Interface substitutions in a minibinder against a hydroxylase

Target hydroxylase, possibly a single domain of the protein: MKIHYLEIVTADVESVCSAYEHSQNAHFSAPDEMLGGARTSVLSDGSMVGVRAPLRETETSVVRPYWLVEDIEKAVSDVQAQGAEIAVPPLEIPSKGKFAIYILGGTEQGFWQL

Starting minibinder, 78 residues: SLKNKIALDYLLMVIGMVSELASKGPDKKLLEEMEVYVNFYGESLEPIPASEKEVKKEFKEAFKEFKKLYDDYKKEVQ

This is the structural model for those sequences.
């Protein structure tokens, strides 16, 4: 199992990015409009961390992992059979691949297919 | 529900993404992708229960905005 993207939703984007830069020697990009304005950092293993502001006033803070998969349609079908609730079915972000979001055991998770 | 709130958040992300891409000019592939999203989100709105009135209202408003973006872009591409 490998995480491709770790999405952090927080009202305090600059503070959180700064904390990672100081504690982890990370570098965060400019906001990326294709990722809801997330600032991103590429980790040594090629995975990414993204930090973005809420997209709605009532969106709550979350840390959401996106697991790398070879077949996102199959992965979604399999996790749904295990009791997951699908919030976002596979959706393309041009040039970045497809992602999906599911709820399992009360936690928010995702898949990513390159 | 959490499911419907997440779906709404990501509809807003899609609106932002598509607006940025559409501003770069006509693109038939983008129009085809937008049509898929219009159909999907149109179907997602209907089952939101009345007990989630605020989420349903926000979803309807966001979907109306996306549908207008699609209709306007379709005219530019065609």
């Amino acid at each position: 199992m490998k995480i491709h993207y770790l999405e952090i939703v927080t009202a305090d984007v600059e503070s959180v990015c700064s904390a990672y830069e100081h504690s982890q020697n990370a570098h965060f990009s400019a906001p990326d409009e294709m990722l809801g304005g997330a600032r991103t950092s590429v980790l040594s293993d090629g995975s990414m961390v993204g930090v973005r502001a809420p997209l709605r006033e009532t969106e709550t803070s979350v840390v959401r992992p996106y697991w790398l998969v070879e077949d996102i349609e199959k992965a979604v079908s399999d996790v749904q059979a295990q009791g997951a609730e699908i919030a976002v079915p596979p959706l393309e972000i041009p040039s970045k691949g497809k992602f999906a979001i599911y709820i399992l055991g009360g936690t928010e998770q995702g898949f990513w297919q390159l | 529900s959490l499911k419907n709130k997440i779906a709404l958040d990501y509809l807003l992300m899609v609106i932002g993404m598509v607006s940025e891409l559409a501003s770069k000019g006509p693109d038939k592939k983008l129009l085809e992708e937008m049509e898929v999203y219009v159909n999907f989100y149109g179907e997602s709105l209907e089952p939101i229960p009345a007990s989630e009135k605020e989420v349903k209202k926000e979803f309807k408003e966001a979907f109306k905005e996306f549908k207008k973006l699609y209709d306007d872009y379709k005219k530019e591409v065609q």

The site lies across β-strands and adjoining loops of the target. A nonpolar surface that includes Met34, Ala87, Val88, Leu91, Ile93, Pro94, Phe99, Ile101 and Ile103 is accompanied by charged residues, among them Glu7, Arg56, Glu59 and Glu92. Binder helix 1 covers most of the site, helix 2 lies along target Pro89 to Glu92, and helix 3 reaches target Arg56.

All structures and outcomes here are computational predictions, not measurements. Each variant is made from and compared with the parent sequence, meaning the best design up to that point.

(1) When M17T is put into the binder, predicted affinity for the target falls. Met17, in helix 1, rests against target Met34, Ile93 and Pro94, whereas threonine reaches only Met34. The shorter, more polar side chain probably leaves this nonpolar patch underfilled. Met17 is retained.

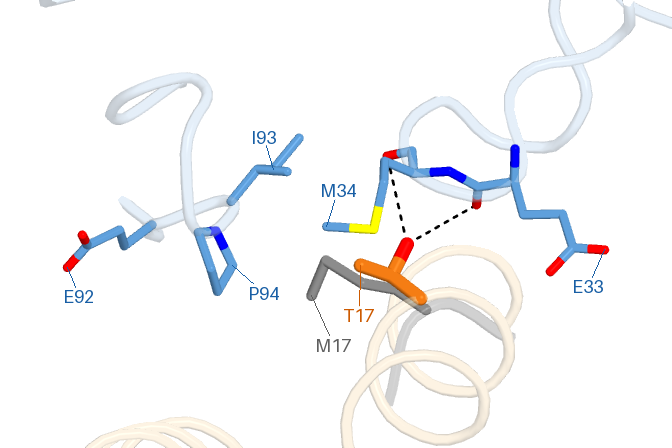
M17T is shown with target Met34, Ile93 and Pro94, with the old side chain in gray, the new one in orange and target residues in blue. In every panel, a dashed line is a polar contact in that particular model; only those that persist from model to model count as bonds in the text.

(2) Against the parent sequence, E33I is predicted to give a better binder. Binder Glu33, in helix 2, places its negative charge near that of target Glu92. Isoleucine instead lies against Glu92 and Pro94, and binder Lys29 gains a salt bridge to Glu92. Relief of repulsion and added nonpolar contact are both plausible causes. E33I is carried forward.

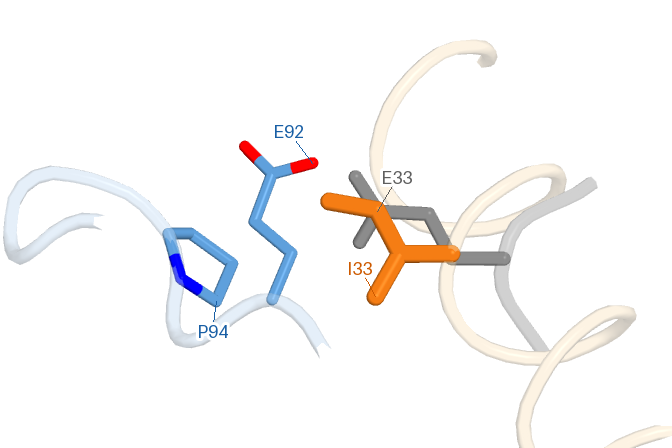
E33I is shown with target Glu92 and Pro94.

(3) For the D9Y, M34A and Y37F variant, computed affinity falls relative to the parent sequence. In helix 1, Tyr9 exchanges the aspartate's salt bridge to target Arg56 for hydrogen bonds to target Thr58 and the Glu59 backbone. In helix 2, Phe37 still touches target Leu91 but lacks the hydroxyl that bonds to the Glu92 backbone. Binder position 34 has no consistent target contact, and the Lys29 salt bridge is lost. The polar losses may outweigh the gains, but no substitution can be singled out. None is kept.

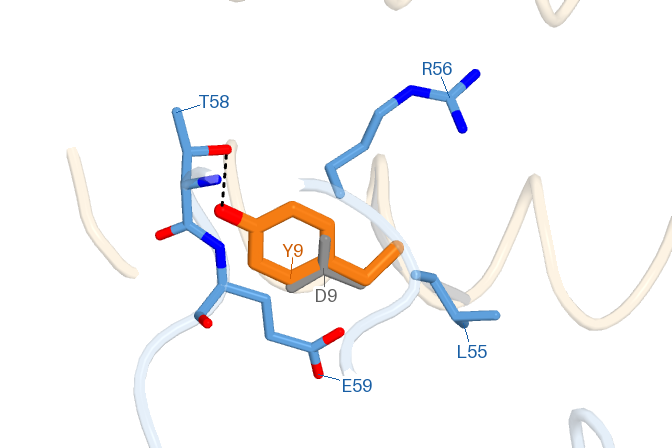
D9Y is shown with target Arg56, Thr58 and Glu59.

(4) L2K leaves the modelled hold on the target about as it was. Near the start of helix 1, lysine preserves leucine's contacts with target Ile103 and Glu108 and adds a hydrogen bond to the Gly106 backbone. Its aliphatic stem apparently stands in for leucine, while the new bond brings no clear benefit. Leu2 stays.

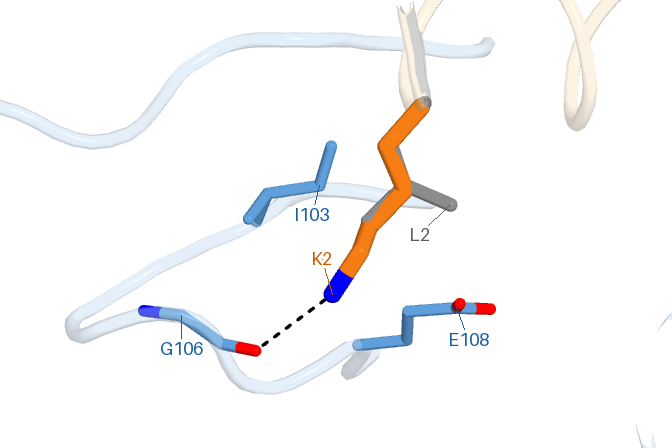
L2K is shown with target Ile103, Gly106 and Glu108.

(5) When L12F, Y37E and E58N are introduced together, predicted affinity roughly holds. Phe12, in helix 1, meets target Leu55 and Arg56 as leucine does. Glu37 remains against target Leu91 without the bond to the Glu92 backbone, and Asn58, in helix 3, gives up a salt bridge and only grazes Arg56. The contacts do not explain why these losses are tolerated. The parent sequence is unchanged.

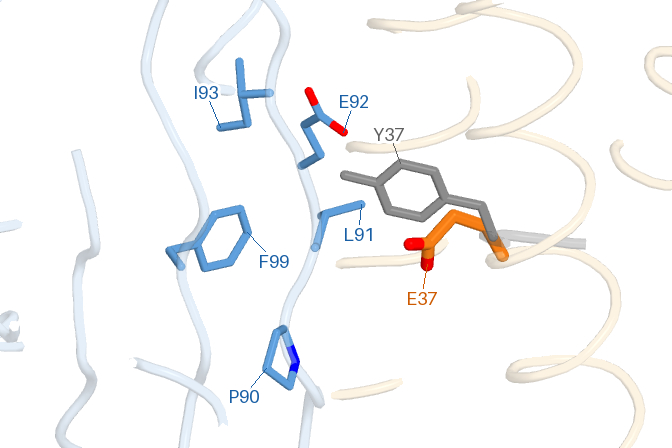
Y37E is shown with target Pro90, Leu91, Glu92 and Ile93.

(6) Against the parent sequence, K5E, Y37Q and P47N are together predicted to make a better binder. Lys5, in helix 1, hardly meets target Arg56, whereas Glu5 engages it through a salt bridge and a backbone hydrogen bond. Gln37 preserves tyrosine's contact with target Leu91 and its bond to the Glu92 backbone, while binder Phe40 and Tyr41 newly reach target Val88 and Leu91, respectively. Position 47, in helix 2, stays off the interface. Charge pairing and closer packing may both contribute, although neither is isolated. All three substitutions are carried forward.

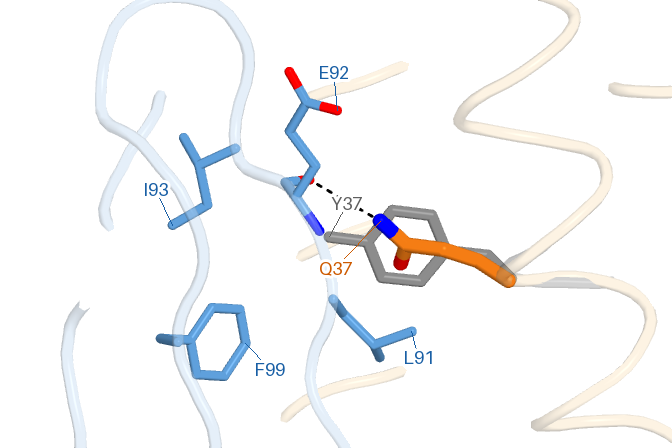
Y37Q is shown with target Leu91, Glu92, Ile93 and Phe99.

(7) For the F40I variant, expected affinity stays about level. In helix 2, Phe40 covers target Val88 and Pro89, while isoleucine covers Pro89 and Leu91. Some contacts elsewhere disappear, including the salt bridge from binder Lys29, but either nonpolar shape seems adequate for this surface. Phe40 is retained.

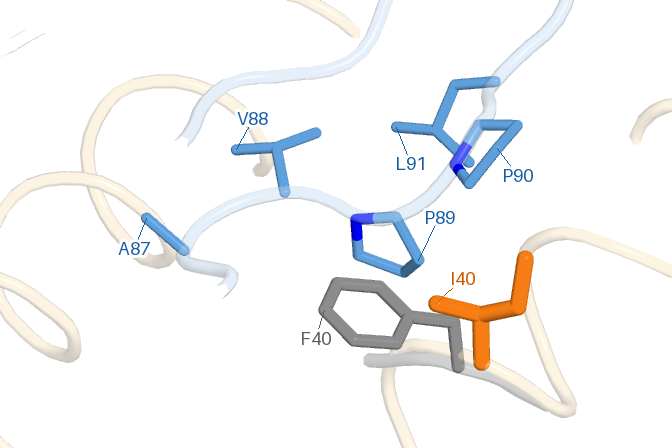
F40I is shown with target Val88, Pro89 and Leu91.

(8) Combining L2F, L8E and I33H leaves the predicted hold on the target far looser. Phe2 keeps leucine's partners. Glu8, in helix 1, forms a salt bridge to target Arg56 as binder Glu5 loses its own, which suggests competition. His33 hydrogen bonds to target Glu92 but leaves Pro94, and binder Lys29 and Gln37 lose their polar links to Glu92. Disruption around Glu92 and Pro94 may account for part of the drop, though the effects cannot be separated. The variant is set aside.

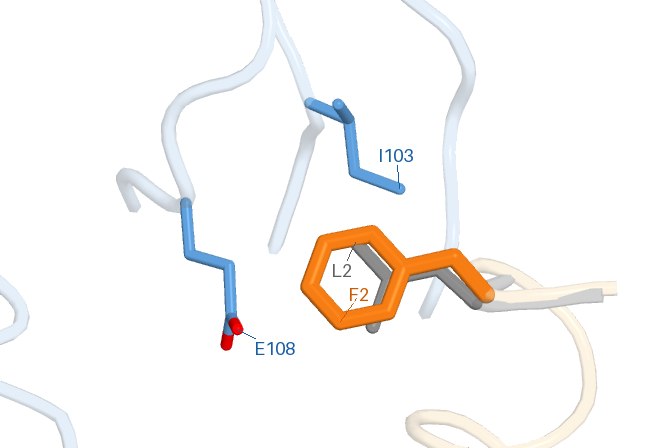
L2F is shown with target Ile103 and Glu108.

(9) When K3L, I6F and L21F are put into helix 1, computed affinity falls sharply. The binder shifts on the target. Ile6 sits among target Ala87, Ile101, Ile103 and Glu108, but Phe6 leaves them and merely brushes Thr60. Position 3 moves from target Glu85 and Ala87 to Ile103, and binder Leu2 loses its contacts. Phe21 adds target Ile93 to leucine's partners, Met34 and Pro94. A ring too large for position 6 could displace this end of the helix, but that substitution is not tested alone. None of the three is kept.

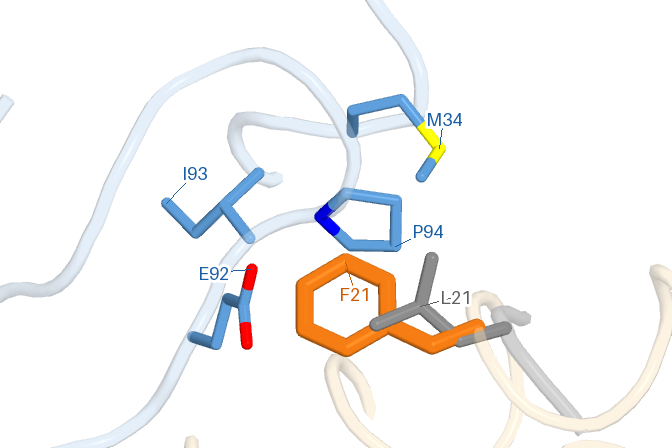
L21F is shown with target Met34, Ile93 and Pro94, with the old binder superimposed on the new pose.

(10) Against the parent sequence, Y10W, L21F and E58W are predicted to give a poorer binder. Tyr10, in helix 1, hydrogen bonds to target Glu7, Arg52, Arg64 and Tyr66. Tryptophan loses those bonds while staying against Val88, Phe99 and Ile101. Phe21 loses target Met34, and Trp58 forfeits the salt bridge to target Arg56. The larger rings may fit less well, and any of them could contribute. The parent sequence stands.

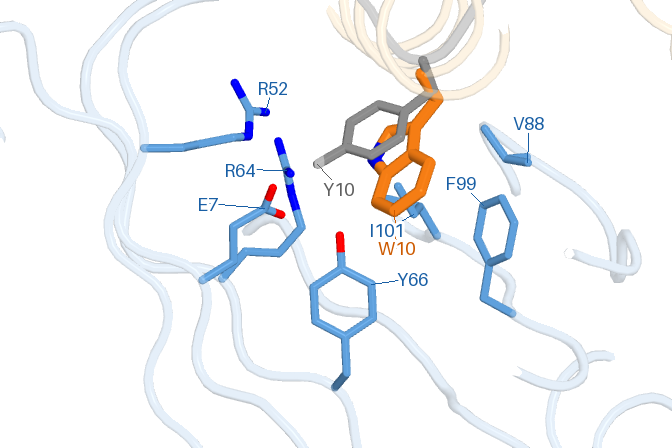
Y10W is shown with target Glu7, Arg52, Arg64, Tyr66 and Phe99.

(11) For the Q37R variant, modelled affinity falls. Arginine still touches target Leu91 but bonds to the backbone of Pro90 instead of Glu92. Binder Phe40 loses target Val88, and binder Tyr41 loses Leu91, so the long, redirected side chain may disturb the packing of helix 2. Gln37 stays.

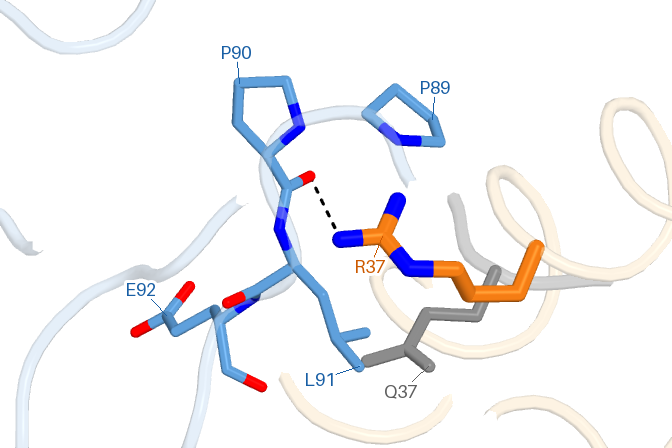
Q37R is shown with target Pro89, Pro90, Leu91 and Glu92.

(12) D9H leaves the predicted hold essentially as it was. Histidine replaces the salt bridge to target Arg56 with a hydrogen bond and removes a negative charge from beside target Glu59. The lost attraction and relieved repulsion may roughly cancel. Asp9 is retained.

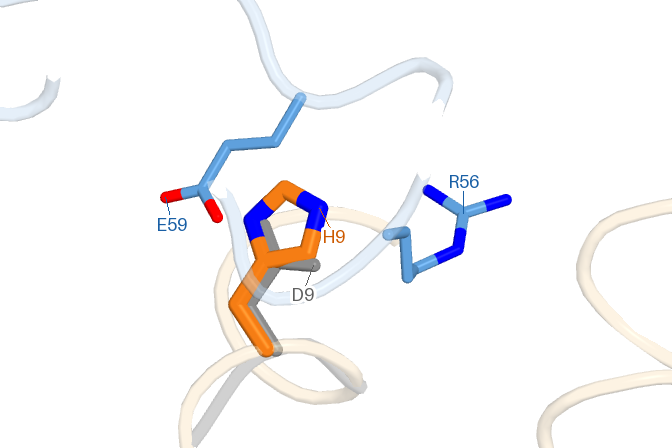
D9H is shown with target Arg56 and Glu59.

(13) When M13F, L21A and Q37K are introduced, expected affinity holds about steady. In helix 1, Phe13 keeps methionine's contacts with target Leu35, Gly36 and Phe99 and adds Leu55 and Ile93, while the small Ala21 no longer reaches Pro94. Lys37 preserves the Leu91 contact and the Glu92 backbone bond, suggesting that charge alone does not explain the Q37R result. Packing gains and losses may offset each other. The variant is not adopted.

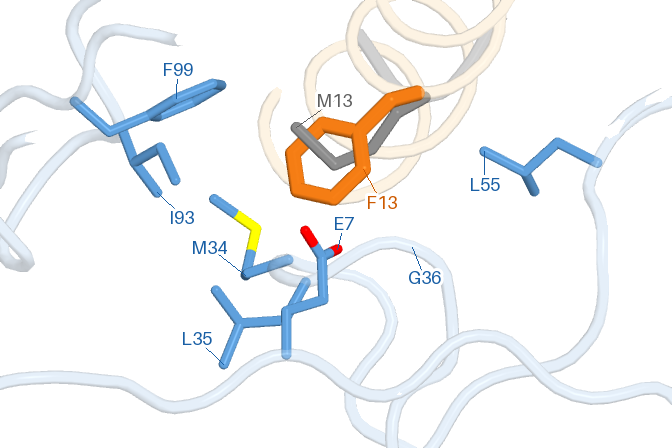
M13F is shown with target Leu35, Gly36, Leu55, Ile93 and Phe99.

(14) Against the parent sequence, Y10R is predicted to yield a better binder. Arginine replaces tyrosine's hydrogen bond network with a salt bridge to target Glu7 and still lies against Val88, Phe99 and Ile101. Binder Leu12 also regains target Leu55. The improvement may reflect the charge pair, an easier fit without a rigid aromatic ring, or both. Y10R is carried forward.

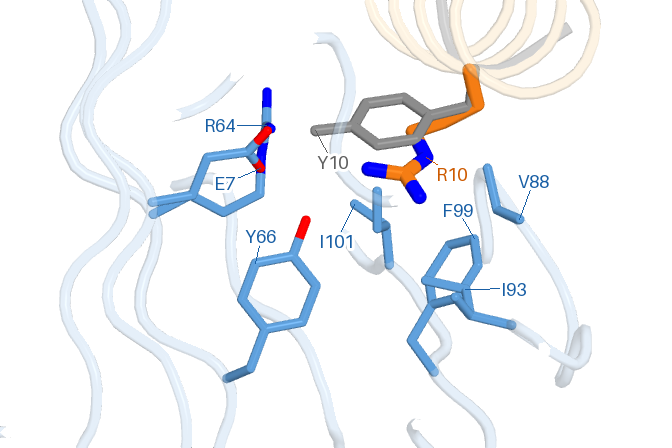
Y10R is shown with target Glu7, Val88, Phe99 and Ile101.

(15) For the R10V, Y41F and A50E variant, computed affinity stays about level. Val10 keeps target Val88 and Phe99 but loses Ile101 and the Glu7 salt bridge. Phe41, in helix 2, meets target Leu91 as tyrosine does, and loop position 50 makes no lasting contact. Binder Met13 moves onto target Phe99 and may compensate. The salt bridge thus appears dispensable in this combination, and nonpolar contact without a ring may be what suits position 10. The parent sequence is unchanged.

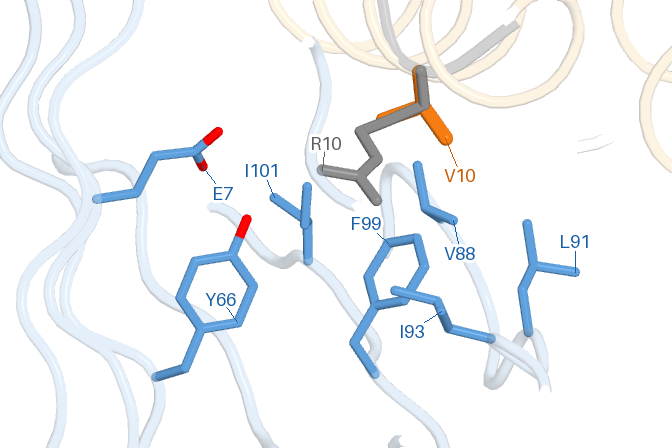
R10V is shown with target Glu7, Val88, Phe99 and Ile101.

(16) Together, I6L, L8Q and E58Q leave the modelled hold looser. Leu6 loses target Ile101 but keeps isoleucine's other partners. Gln8 remains against target Arg56, while Gln58 scarcely reaches it, and the salt bridges from binder positions 5 and 58 disappear. Poorer packing, weaker charge pairing or both may be responsible. The substitutions are not kept.

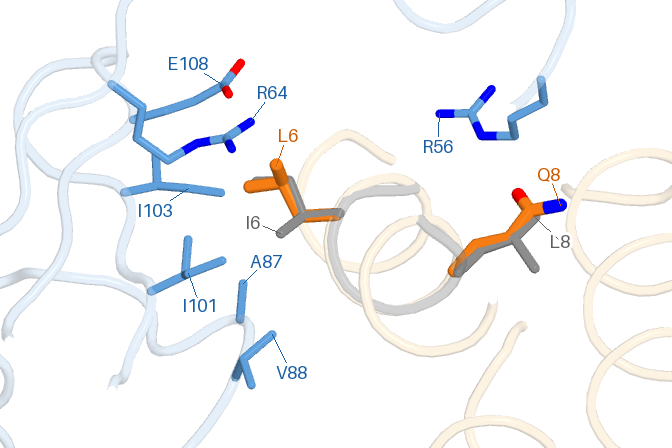
I6L and L8Q are shown with target Arg56, Ala87, Ile101, Ile103 and Glu108.

The best design overall is variant 14, which carries K5E, Y10R, E33I, Y37Q and P47N. It is predicted to bind far better than the starting design, and its interface is modelled with confidence.

Final sequence: SLKNEIALDRLLMVIGMVSELASKGPDKKLLEIMEVQVNFYGESLENIPASEKEVKKEFKEAFKEFKKLYDDYKKEVQ

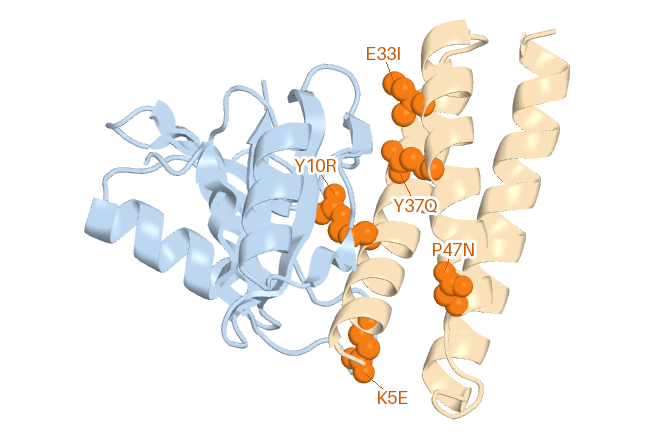
The whole final complex is shown with the target in pale blue, the binder in pale orange and side chains that differ from the start as orange spheres.

For this target, the predictions favor a largely nonpolar face on binder helix 1, with isoleucine at position 6 against target Ala87, Ile101 and Ile103, and a long nonpolar side chain at 17 spanning target Met34, Ile93 and Pro94. At position 10 they favor contact with target Val88 and Phe99, with arginine ahead of tyrosine and valine comparable to arginine in one combination. Binder positions 2, 9 and 40 tolerate lysine, histidine and isoleucine, respectively.

On helix 2, they favor a nonpolar residue at position 33 and a side chain at 37, such as glutamine, that lies against target Leu91 without disturbing its neighbors. The best design also surrounds target Arg56 with acidic residues at positions 5, 9 and 58, although not every one of those salt bridges appears necessary. Single substitutions argue against threonine at 17, glutamate at 33 beside target Glu92, and arginine at 37. Combined substitutions add less certain cautions against bulky rings at 6 and 10, histidine at 33 and a further acid at 8.